# Fitting a Nanobody to a Greasy Edge Strand: A Worked Example

Midway along one strand of the target sat an isoleucine that offered a binder two things at once: a nonpolar side chain to cover and a stretch of backbone to pair with. The protein was a bacterial pyrimidine/purine nucleoside phosphorylase, or possibly one domain of it, from a family of enzymes that use phosphate to split nucleosides into base and sugar phosphate. The binder was a nanobody, a single antibody domain that reaches its target mainly through three loops, CDR1, CDR2 and CDR3. The structures and the outcomes below were all computed; no experiment has tested any of them.

Target sequence: MLFSDGTKKTLGIILPGKYSFGTAEKEHMEILGGVLKTLLPGESEWRAFAEGQAFEVAANSRFECEAEGVCDYCCSYIAE

Starting nanobody sequence: QVQLVESGGGVVQAGGSLRLSCAASGSIYGDYLIAWYRQAPGNVRRLVAAIILSNGETNYEDSVRGRFTISRDNAENTVSLQMNSLKPEDTAIYYCNVYKIDKGISEMFSSWGQGTQVTVSS

Predicted structure:
Amino acid sequence: MLFSDGTKKTLGIILPGKYSFGTAEKEHMEILGGVLKTLLPGESEWRAFAEGQAFEVAANSRFECEAEGVCDYCCSYIAE
Amino acid sequence: QVQLVESGGGVVQAGGSLRLSCAASGSIYGDYLIAWYRQAPGNVRRLVAAIILSNGETNYEDSVRGRFTISRDNAENTVSLQMNSLKPEDTAIYYCNVYKIDKGISEMFSSWGQGTQVTVSS
Repeated sequence: MLFSDGTKKTLGIILPGKYSFGTAEKEHMEILGGVLKTLLPGESEWRAFAEGQAFEVAANSRFECEAEGVCDYCCSYIAE
Repeated sequence: QVQLVESGGGVVQAGGSLRLSCAASGSIYGDYLIAWYRQAPGNVRRLVAAIILSNGETNYEDSVRGRFTISRDNAENTVSLQMNSLKPEDTAIYYCNVYKIDKGISEMFSSWGQGTQVTVSS
């Protein structure tokens, strides 16, 4: 979805499981439902994000996550 | 490009049932997920149920688990949402959409349709 200011947002669903995601652009990840446990680049501790919480991941990076139930999110791509 | 059309909405008494349909008008070869969402007046659109088309695996949000069943009919190129034991709080416009699955992530692949209205009266 493309907004009038050129911002790109995508809606996605993360099913229960463990995943590793790579980024090309900087991403702002807002959790819309469920809980996503995330290990961010450069951090040693997992953090939990629930509805209304968000995190950012730098461009050209990688993060790990785990969902125990279904989790949906809005991802905004941020040009640098 | 895939387009989806929702149907089957209506007015029903609390405790009743409805069956919604999500019909795809294009090719959905590959690894896809179909999801139902709902949006009540004044609220944001929220995920209700999802099904992975390749293996039939389903997922439900907690408030509908045990009452709603999402299923596929590959011969009809449709996904259905059977809604039982309906409550007034299930009143909403229901939407379906398709997500392309790539290496553990599913991203929305089509635009939102007009939806189908479900009204549950007490």

Numbering runs sequentially along each chain, so it may differ from standard antibody schemes. The isoleucine was target Ile13, with target Leu11, Gly12, Ile14 and Leu15 as its neighbors. Target Phe21 and Tyr73 added aromatic surface nearby, while target Glu51 and Asp72 supplied negative charge.

In the starting model, binder Leu33 in CDR1 and Tyr99 in CDR3 covered target Ile13. Binder Ser106 bonded to that residue's backbone through both its own backbone and its side chain. Binder Met108 paired with target Leu11, Ile105 lay against target Phe21, and Ile52 in CDR2 covered target Leu15. At the rim, binder Arg46 formed a salt bridge with target Glu51. This design was the first incumbent, and each candidate below was compared with the incumbent of its moment.

## Tyrosine 99 to isoleucine

The short account of the tyrosine 99 to isoleucine candidate is that it was predicted to bind the target about as well as the incumbent. In CDR3, binder Tyr99 had rested on target Gly12 and Ile13; isoleucine kept only the contact with Ile13. Elsewhere, binder Arg46 gained a salt bridge with target Asp72, while Met108 lost its backbone bond to target Leu11. A plausible reading is that a nonpolar side chain still suited target Ile13, even without the ring. The incumbent kept its tyrosine.

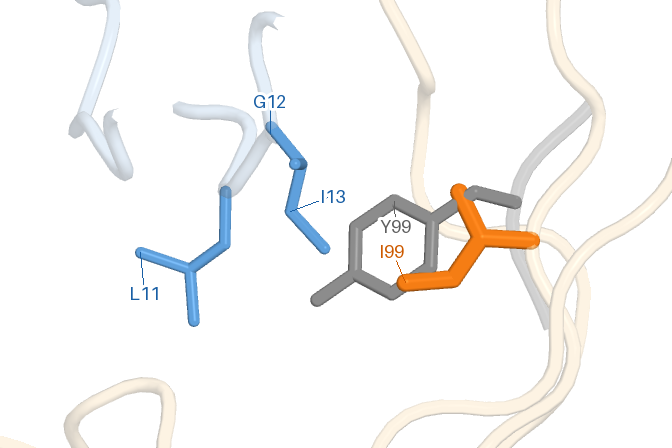
Close-up of tyrosine 99 to isoleucine with target Leu11, Gly12 and Ile13; the old side chain is gray, the new one orange and the target's residues blue. Here and below, any dashes link polar atoms that lie close in one sampled model; the text follows the consensus of the predictions, so the two can differ.

## Isoleucine 105 to leucine

The predicted affinity conferred by isoleucine 105 to leucine equaled that of the incumbent. This CDR3 residue had covered target Phe21, and the leucine reached target Ile14 and Tyr73 as well. The two side chains are equally greasy and nearly the same size, which may be why the broader contact brought no predicted gain. The incumbent stayed in place, with isoleucine at 105.

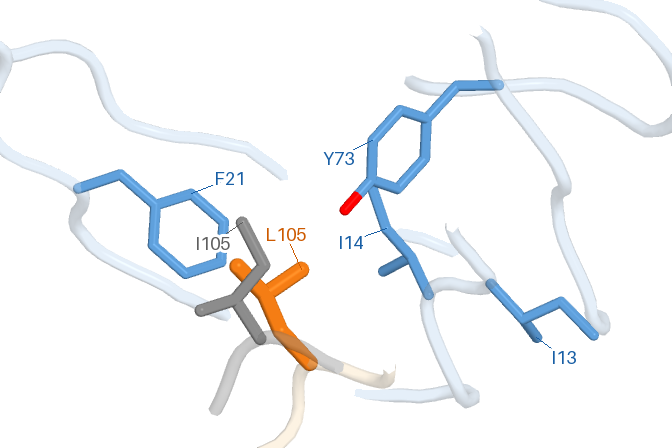
Close-up of isoleucine 105 to leucine, with target Ile13, Ile14, Phe21 and Tyr73.

## Alanine 35 to leucine

Alanine 35 to leucine seemed to diminish affinity, according to the prediction. Binder Ala35, at the end of CDR1, had made only a light contact with target Ile13. The model could not place the leucine with confidence, so there were no new contacts to weigh. The likeliest inference concerns size: the spot may have had little room for a longer side chain. The swap was not carried forward.

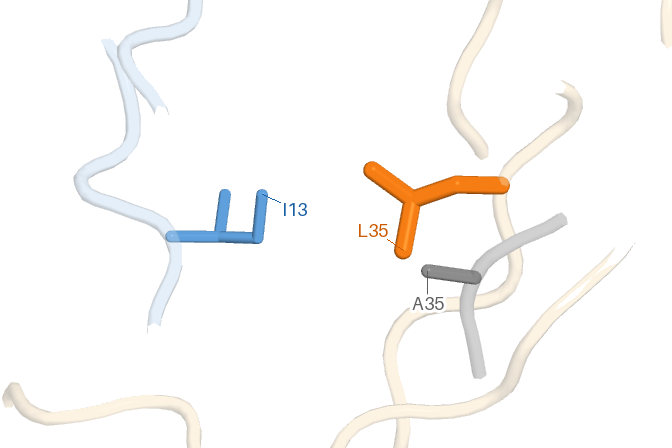
Close-up of alanine 35 to leucine, with target Ile13.

## Leucine 33 to lysine

Leucine 33 to lysine yielded a binder that, compared with the incumbent, was predicted to grip the target less firmly. Binder Leu33 in CDR1 had covered target Ile13, one nonpolar side chain against another. The lysine's position was uncertain in the model. Its positive charge probably suited this greasy neighborhood poorly, since charged groups lose favorable contact with water when buried against nonpolar ones. Leucine remained at 33.

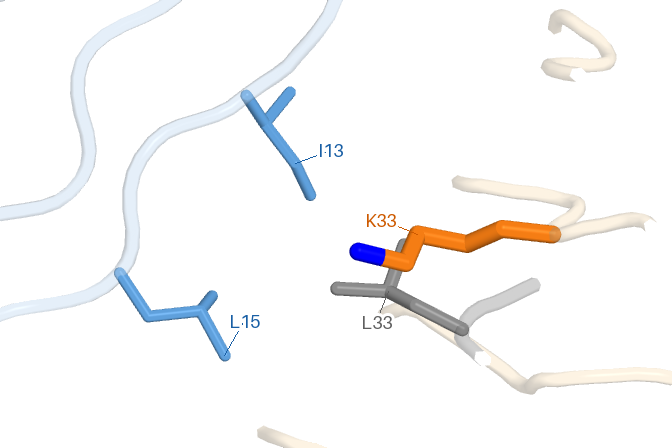
Close-up of leucine 33 to lysine, with target Ile13 and Leu15.

## Tyrosine 99 to phenylalanine

Tyrosine 99 to phenylalanine, on this target, was a probable improvement in predicted binding. The swap removed a hydroxyl and kept the ring, which still rested on target Gly12 and Ile13. Around it, binder Tyr37 in the framework came to touch target Ile13 and Ile105 reached target Ile14, while Leu33 gave up its contact with Ile13. The gain may reflect a fully nonpolar ring suiting this surface better than one carrying a polar group. This candidate became the incumbent, with phenylalanine at 99.

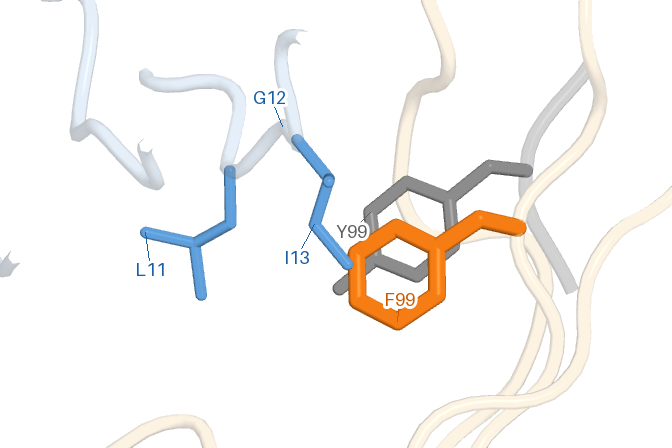
Close-up of tyrosine 99 to phenylalanine, with target Leu11, Gly12 and Ile13.

## Alanine 35 to phenylalanine

With alanine 35 to phenylalanine, the binder was expected to bind much less tightly. As before, binder Ala35 had only brushed target Ile13, and the model gave no trustworthy position for its replacement. Phenylalanine is far bulkier than alanine, so crowding is again the reasonable inference, in keeping with the predicted loss for leucine here. The incumbent kept its alanine.

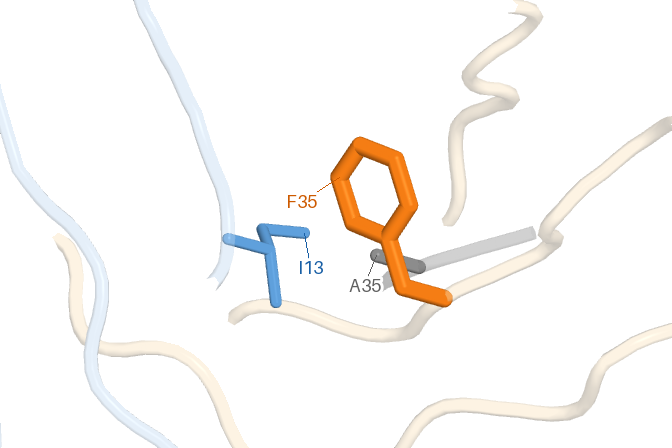
Close-up of alanine 35 to phenylalanine, with target Ile13.

## Serine 106 to aspartate

The serine 106 to aspartate candidate can be summed up simply: it was predicted to bind the target worse. Binder Ser106, in CDR3, had held the backbone of target Ile13 with both its own backbone and its side chain. Aspartate kept neither bond, making only glancing contact with target Leu11, Gly12 and Tyr73, and binder Ile105 lost its hold on target Ile14. A negative charge was probably a poor match for so nonpolar a strand. Serine stayed.

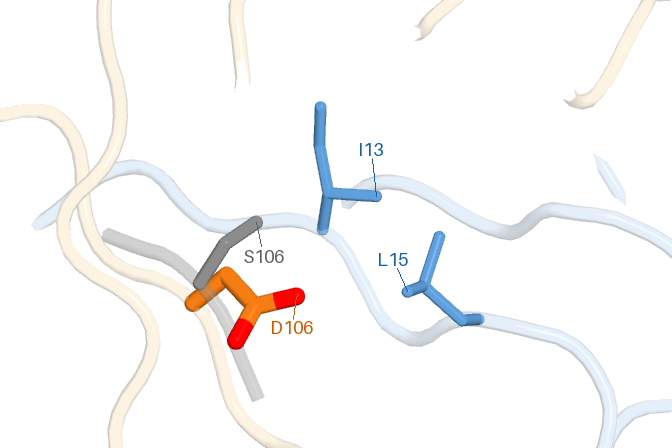
Close-up of serine 106 to aspartate, with target Ile13 and Leu15.

## Glycine 104 to tryptophan

The predicted affinity conferred by glycine 104 to tryptophan trailed that of the incumbent. Binder Gly104, in CDR3, had lightly touched target Tyr19, and the tryptophan covered that residue more fully. In exchange, binder Tyr37 lost target Ile13 and Ile105 lost target Ile14. The large ring system may have cost more by disturbing its neighbors than it gained for itself. The incumbent kept its glycine.

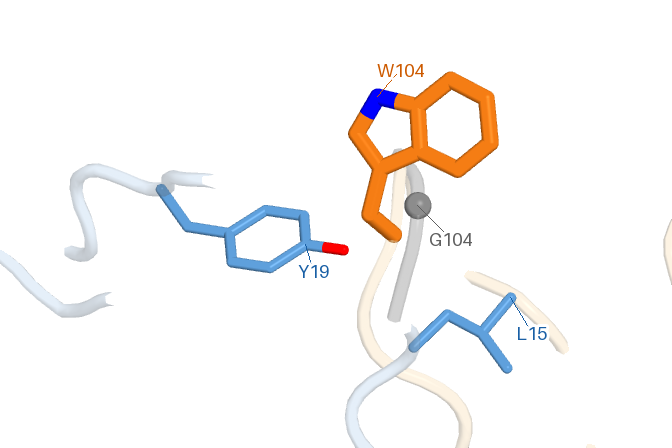
Close-up of glycine 104 to tryptophan, with target Leu15 and Tyr19.

## Phenylalanine 99 to proline

Phenylalanine 99 to proline seemed to diminish affinity in the prediction. The ring's contacts with target Gly12 and Ile13 vanished, and proline made no lasting contact of its own. Binder Ser106 also lost its side-chain bond to the backbone of target Ile13. New contacts from binder Arg46 to target Leu32, and a bond from the backbone of binder Leu47 to target Asp72, evidently did not compensate. Proline is smaller and has no aromatic ring, which probably left the nonpolar strand less well covered. Phenylalanine stayed at 99.

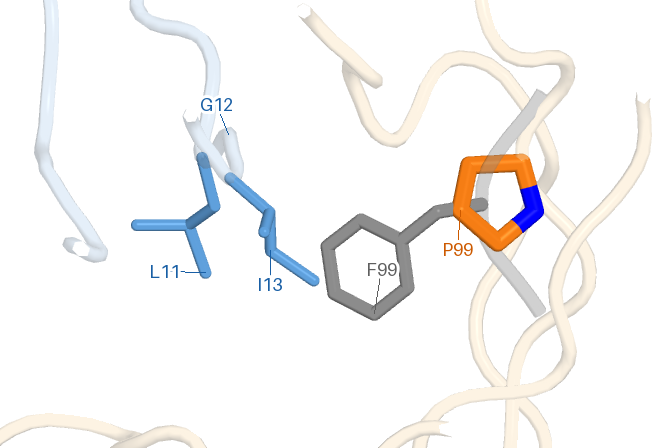
Close-up of phenylalanine 99 to proline, with target Leu11, Gly12 and Ile13.

## Serine 106 to alanine

Serine 106 to alanine yielded a binder that, compared with the incumbent, was predicted to grip the target more firmly. The side-chain bond to the backbone of target Ile13 disappeared with the hydroxyl, but the backbone-to-backbone bond remained. Binder Gly104 gained a backbone pairing with target Leu15, and Ile105 reached target Tyr73, though several nonpolar contacts elsewhere were lost. A small nonpolar side chain may simply have suited this strand better than a polar one. The candidate became the incumbent, now with alanine at 106.

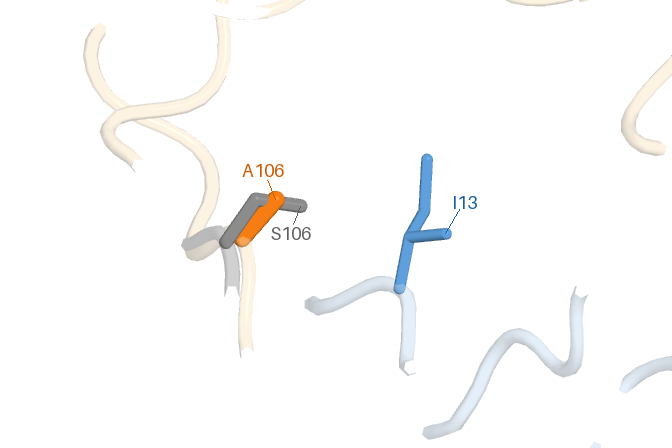
Close-up of serine 106 to alanine, with target Ile13.

## Threonine 58 to alanine with methionine 108 to leucine

Threonine 58 to alanine together with methionine 108 to leucine, on this target, was a probable improvement in predicted binding. Residue 58, in CDR2, had no lasting target contact before or after. At 108, in CDR3, leucine kept both the backbone pairing and the nonpolar contact that methionine had made with target Leu11. Binder Tyr37 gained a hydrogen bond to target Asp72, while Phe99 lost target Gly12. These changes do not clearly explain the gain, and the pair was never separated, so neither swap can claim it. Both were carried forward in the new incumbent.

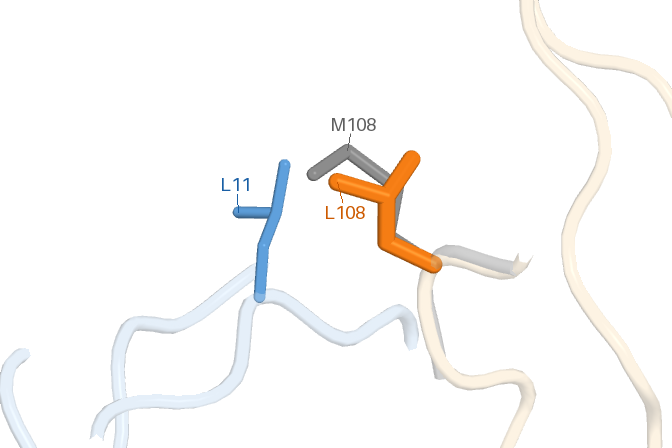
Close-up of methionine 108 to leucine, with target Leu11.

## Isoleucine 105 to tyrosine with alanine 106 to methionine

With isoleucine 105 to tyrosine and alanine 106 to methionine, the binder was expected to bind less tightly. Tyrosine still covered target Phe21. Methionine kept the backbone bond to target Ile13 and added contacts with target Ile13 and Leu15. Yet binder Gly104 lost its backbone pairing with target Leu15. Two larger side chains side by side may have crowded the loop, though the result cannot be assigned to either one. The incumbent was unchanged.

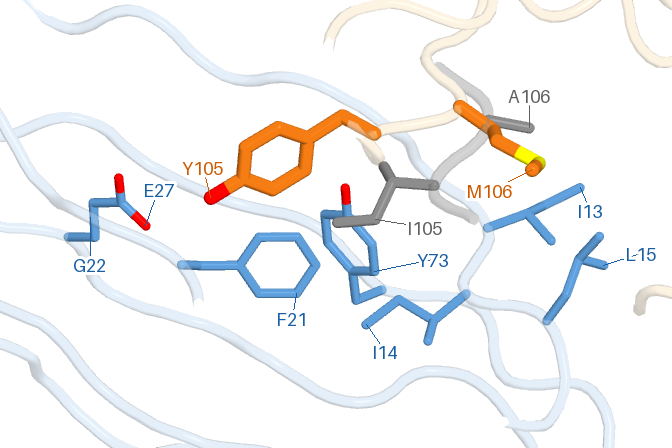
Close-up of isoleucine 105 to tyrosine and alanine 106 to methionine, with target Ile13, Ile14, Leu15, Phe21, Gly22, Glu27 and Tyr73.

## Leucine 108 to histidine

The leucine 108 to histidine candidate comes down to this: it was predicted to bind the target far worse. Histidine preserved the backbone pairing with target Leu11 and still touched its side chain. Binder Tyr37, however, lost its bond to target Asp72, and Phe99 lost target Leu11. A polar ring was probably a poor partner for target Leu11, though the modest change in contacts does not account for so large a predicted drop. Leucine was retained.

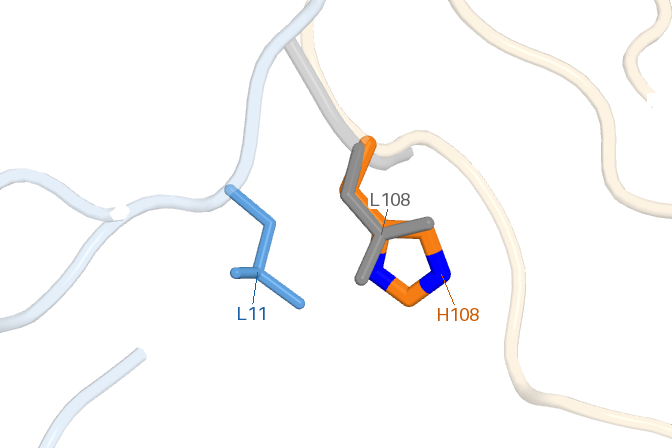
Close-up of leucine 108 to histidine, with target Leu11.

## Tyrosine 29 to serine, isoleucine 34 to valine, isoleucine 101 to leucine and serine 110 to glycine

The predicted affinity conferred by tyrosine 29 to serine, isoleucine 34 to valine, isoleucine 101 to leucine and serine 110 to glycine exceeded that of the incumbent. Residues 29 and 34 lie in CDR1, and 101 and 110 in CDR3. None had a lasting target contact beforehand, and only the new leucine gained one, a light touch on target Leu15. The contacts therefore do not explain the improvement, and the four swaps cannot be ranked against one another. All four passed into the new incumbent.

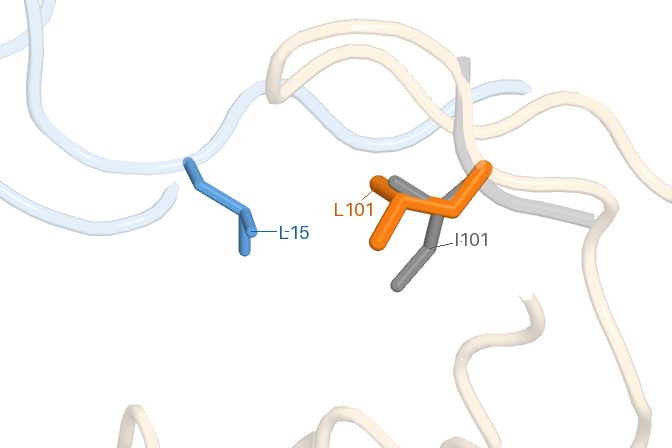
Close-up of isoleucine 101 to leucine, with target Leu15.

## Glutamate 57 to threonine

Glutamate 57 to threonine seemed to leave affinity intact, by the prediction. This CDR2 residue had no lasting contact with the target, and neither did its replacement. Removing a negative charge apparently mattered little at a position that did not engage the surface. The incumbent kept its glutamate.

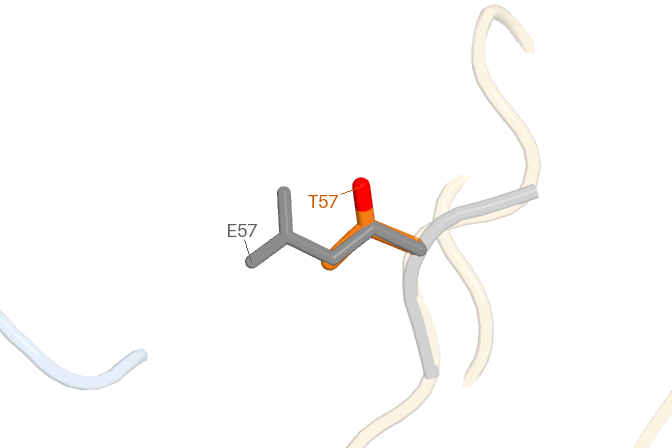
Close-up of glutamate 57 to threonine, with no target residue near enough to be drawn.

## Isoleucine 52 to valine

Isoleucine 52 to valine yielded a binder that, compared with the incumbent, was predicted to grip the target just as firmly. In CDR2, binder Ile52 had covered target Leu15, and the shorter valine only grazed it. Meanwhile, binder Leu33 gained contact with target Ile13. Both side chains are nonpolar and differ little in size, which fits the even outcome. Isoleucine stayed at 52.

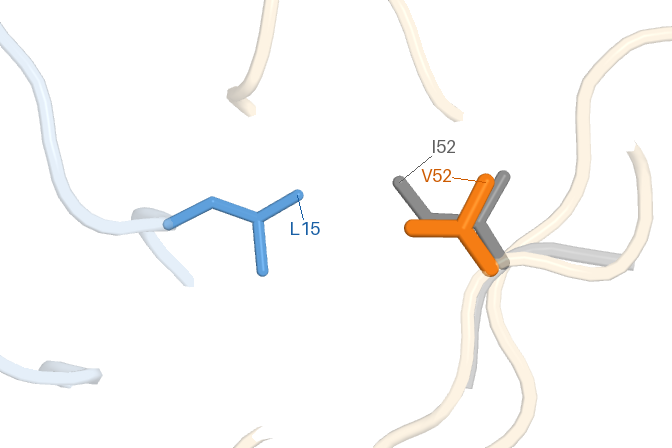
Close-up of isoleucine 52 to valine, with target Leu15.

## Phenylalanine 99 to tyrosine, glycine 104 to aspartate, isoleucine 105 to serine and alanine 106 to isoleucine

Phenylalanine 99 to tyrosine, glycine 104 to aspartate, isoleucine 105 to serine and alanine 106 to isoleucine, taken together on this target, made for a probable and severe impairment of predicted binding. Binder Ile105 had covered target Ile14, Tyr19, Phe21 and Tyr73; serine held none of them. Aspartate lost the backbone pairing with target Leu15 that Gly104 had made. Tyr99 still met target Ile13, and Ile106 kept its backbone bond there while adding nonpolar contacts. The lost greasy cover at 105 may have contributed, but the four effects cannot be separated. The incumbent stood.

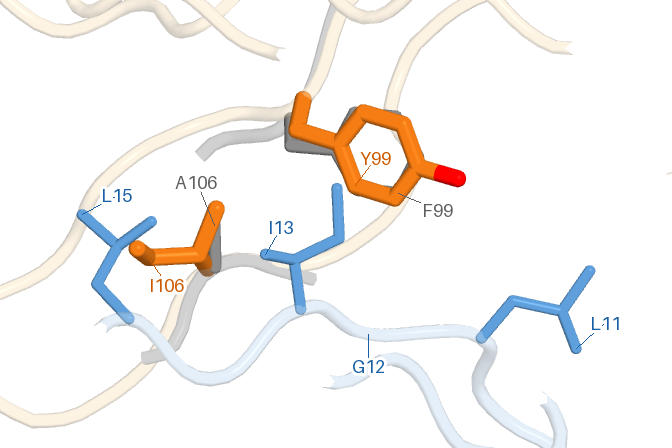
Close-up of phenylalanine 99 to tyrosine and alanine 106 to isoleucine, with target Leu11, Gly12, Ile13 and Leu15.

## The design that emerged

The best design was the one that took in the swaps at 29, 34, 101 and 110, on top of phenylalanine 99, alanine 106, alanine 58 and leucine 108. It was predicted to bind far better than the starting nanobody, through a confidently modeled interface.

Final nanobody sequence: QVQLVESGGGVVQAGGSLRLSCAASGSISGDYLVAWYRQAPGNVRRLVAAIILSNGEANYEDSVRGRFTISRDNAENTVSLQMNSLKPEDTAIYYCNVFKLDKGIAELFGSWGQGTQVTVSS

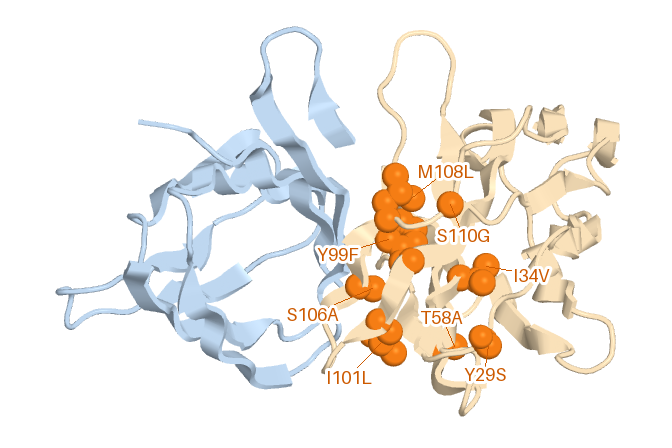
The whole final complex, with the target in pale blue, the binder in pale orange and the side chains that differ from the start as orange spheres.

## What this target wants from a binder

The predictions favored a CDR3 that paired its backbone with the target's strand and covered it with nonpolar side chains. At binder position 99, facing target Leu11 and Ile13, they favored phenylalanine: tyrosine and isoleucine ranked level with each other, and proline fell behind phenylalanine. At 106, they favored small, nonpolar alanine over serine, and aspartate did worse than serine. Larger residues there appeared only in losing combinations, so their own effect is unknown.

Position 105 called for a nonpolar side chain over target Phe21, with isoleucine and leucine equivalent in the predictions; tyrosine and serine were tried only alongside other swaps. At 104, glycine was favored over tryptophan. At 108, beside target Leu11, leucine was strongly favored over histidine, while its advantage over methionine remains unproven because threonine 58 changed at the same time.

In CDR1, the predictions favored leucine over lysine at 33 and small alanine over leucine or phenylalanine at 35. In CDR2, isoleucine and valine served equally well at 52, and position 57 tolerated change. Binder Arg46, with its salt bridge to target Glu51, and Leu47 and Asn59, near target Val70, all contributed contacts in the final model, but none was varied, so their importance is only presumed.

What to avoid, on these predictions, is charge at 33 or 106, a polar ring at 108, and bulk at 35 or 104. New contacts alone were no guarantee of a better prediction: tryptophan 104 gained cover over target Tyr19 and still lost ground. The gain from the four swaps at 29, 34, 101 and 110 is a useful caution in the other direction, since the modeled contacts leave it unexplained.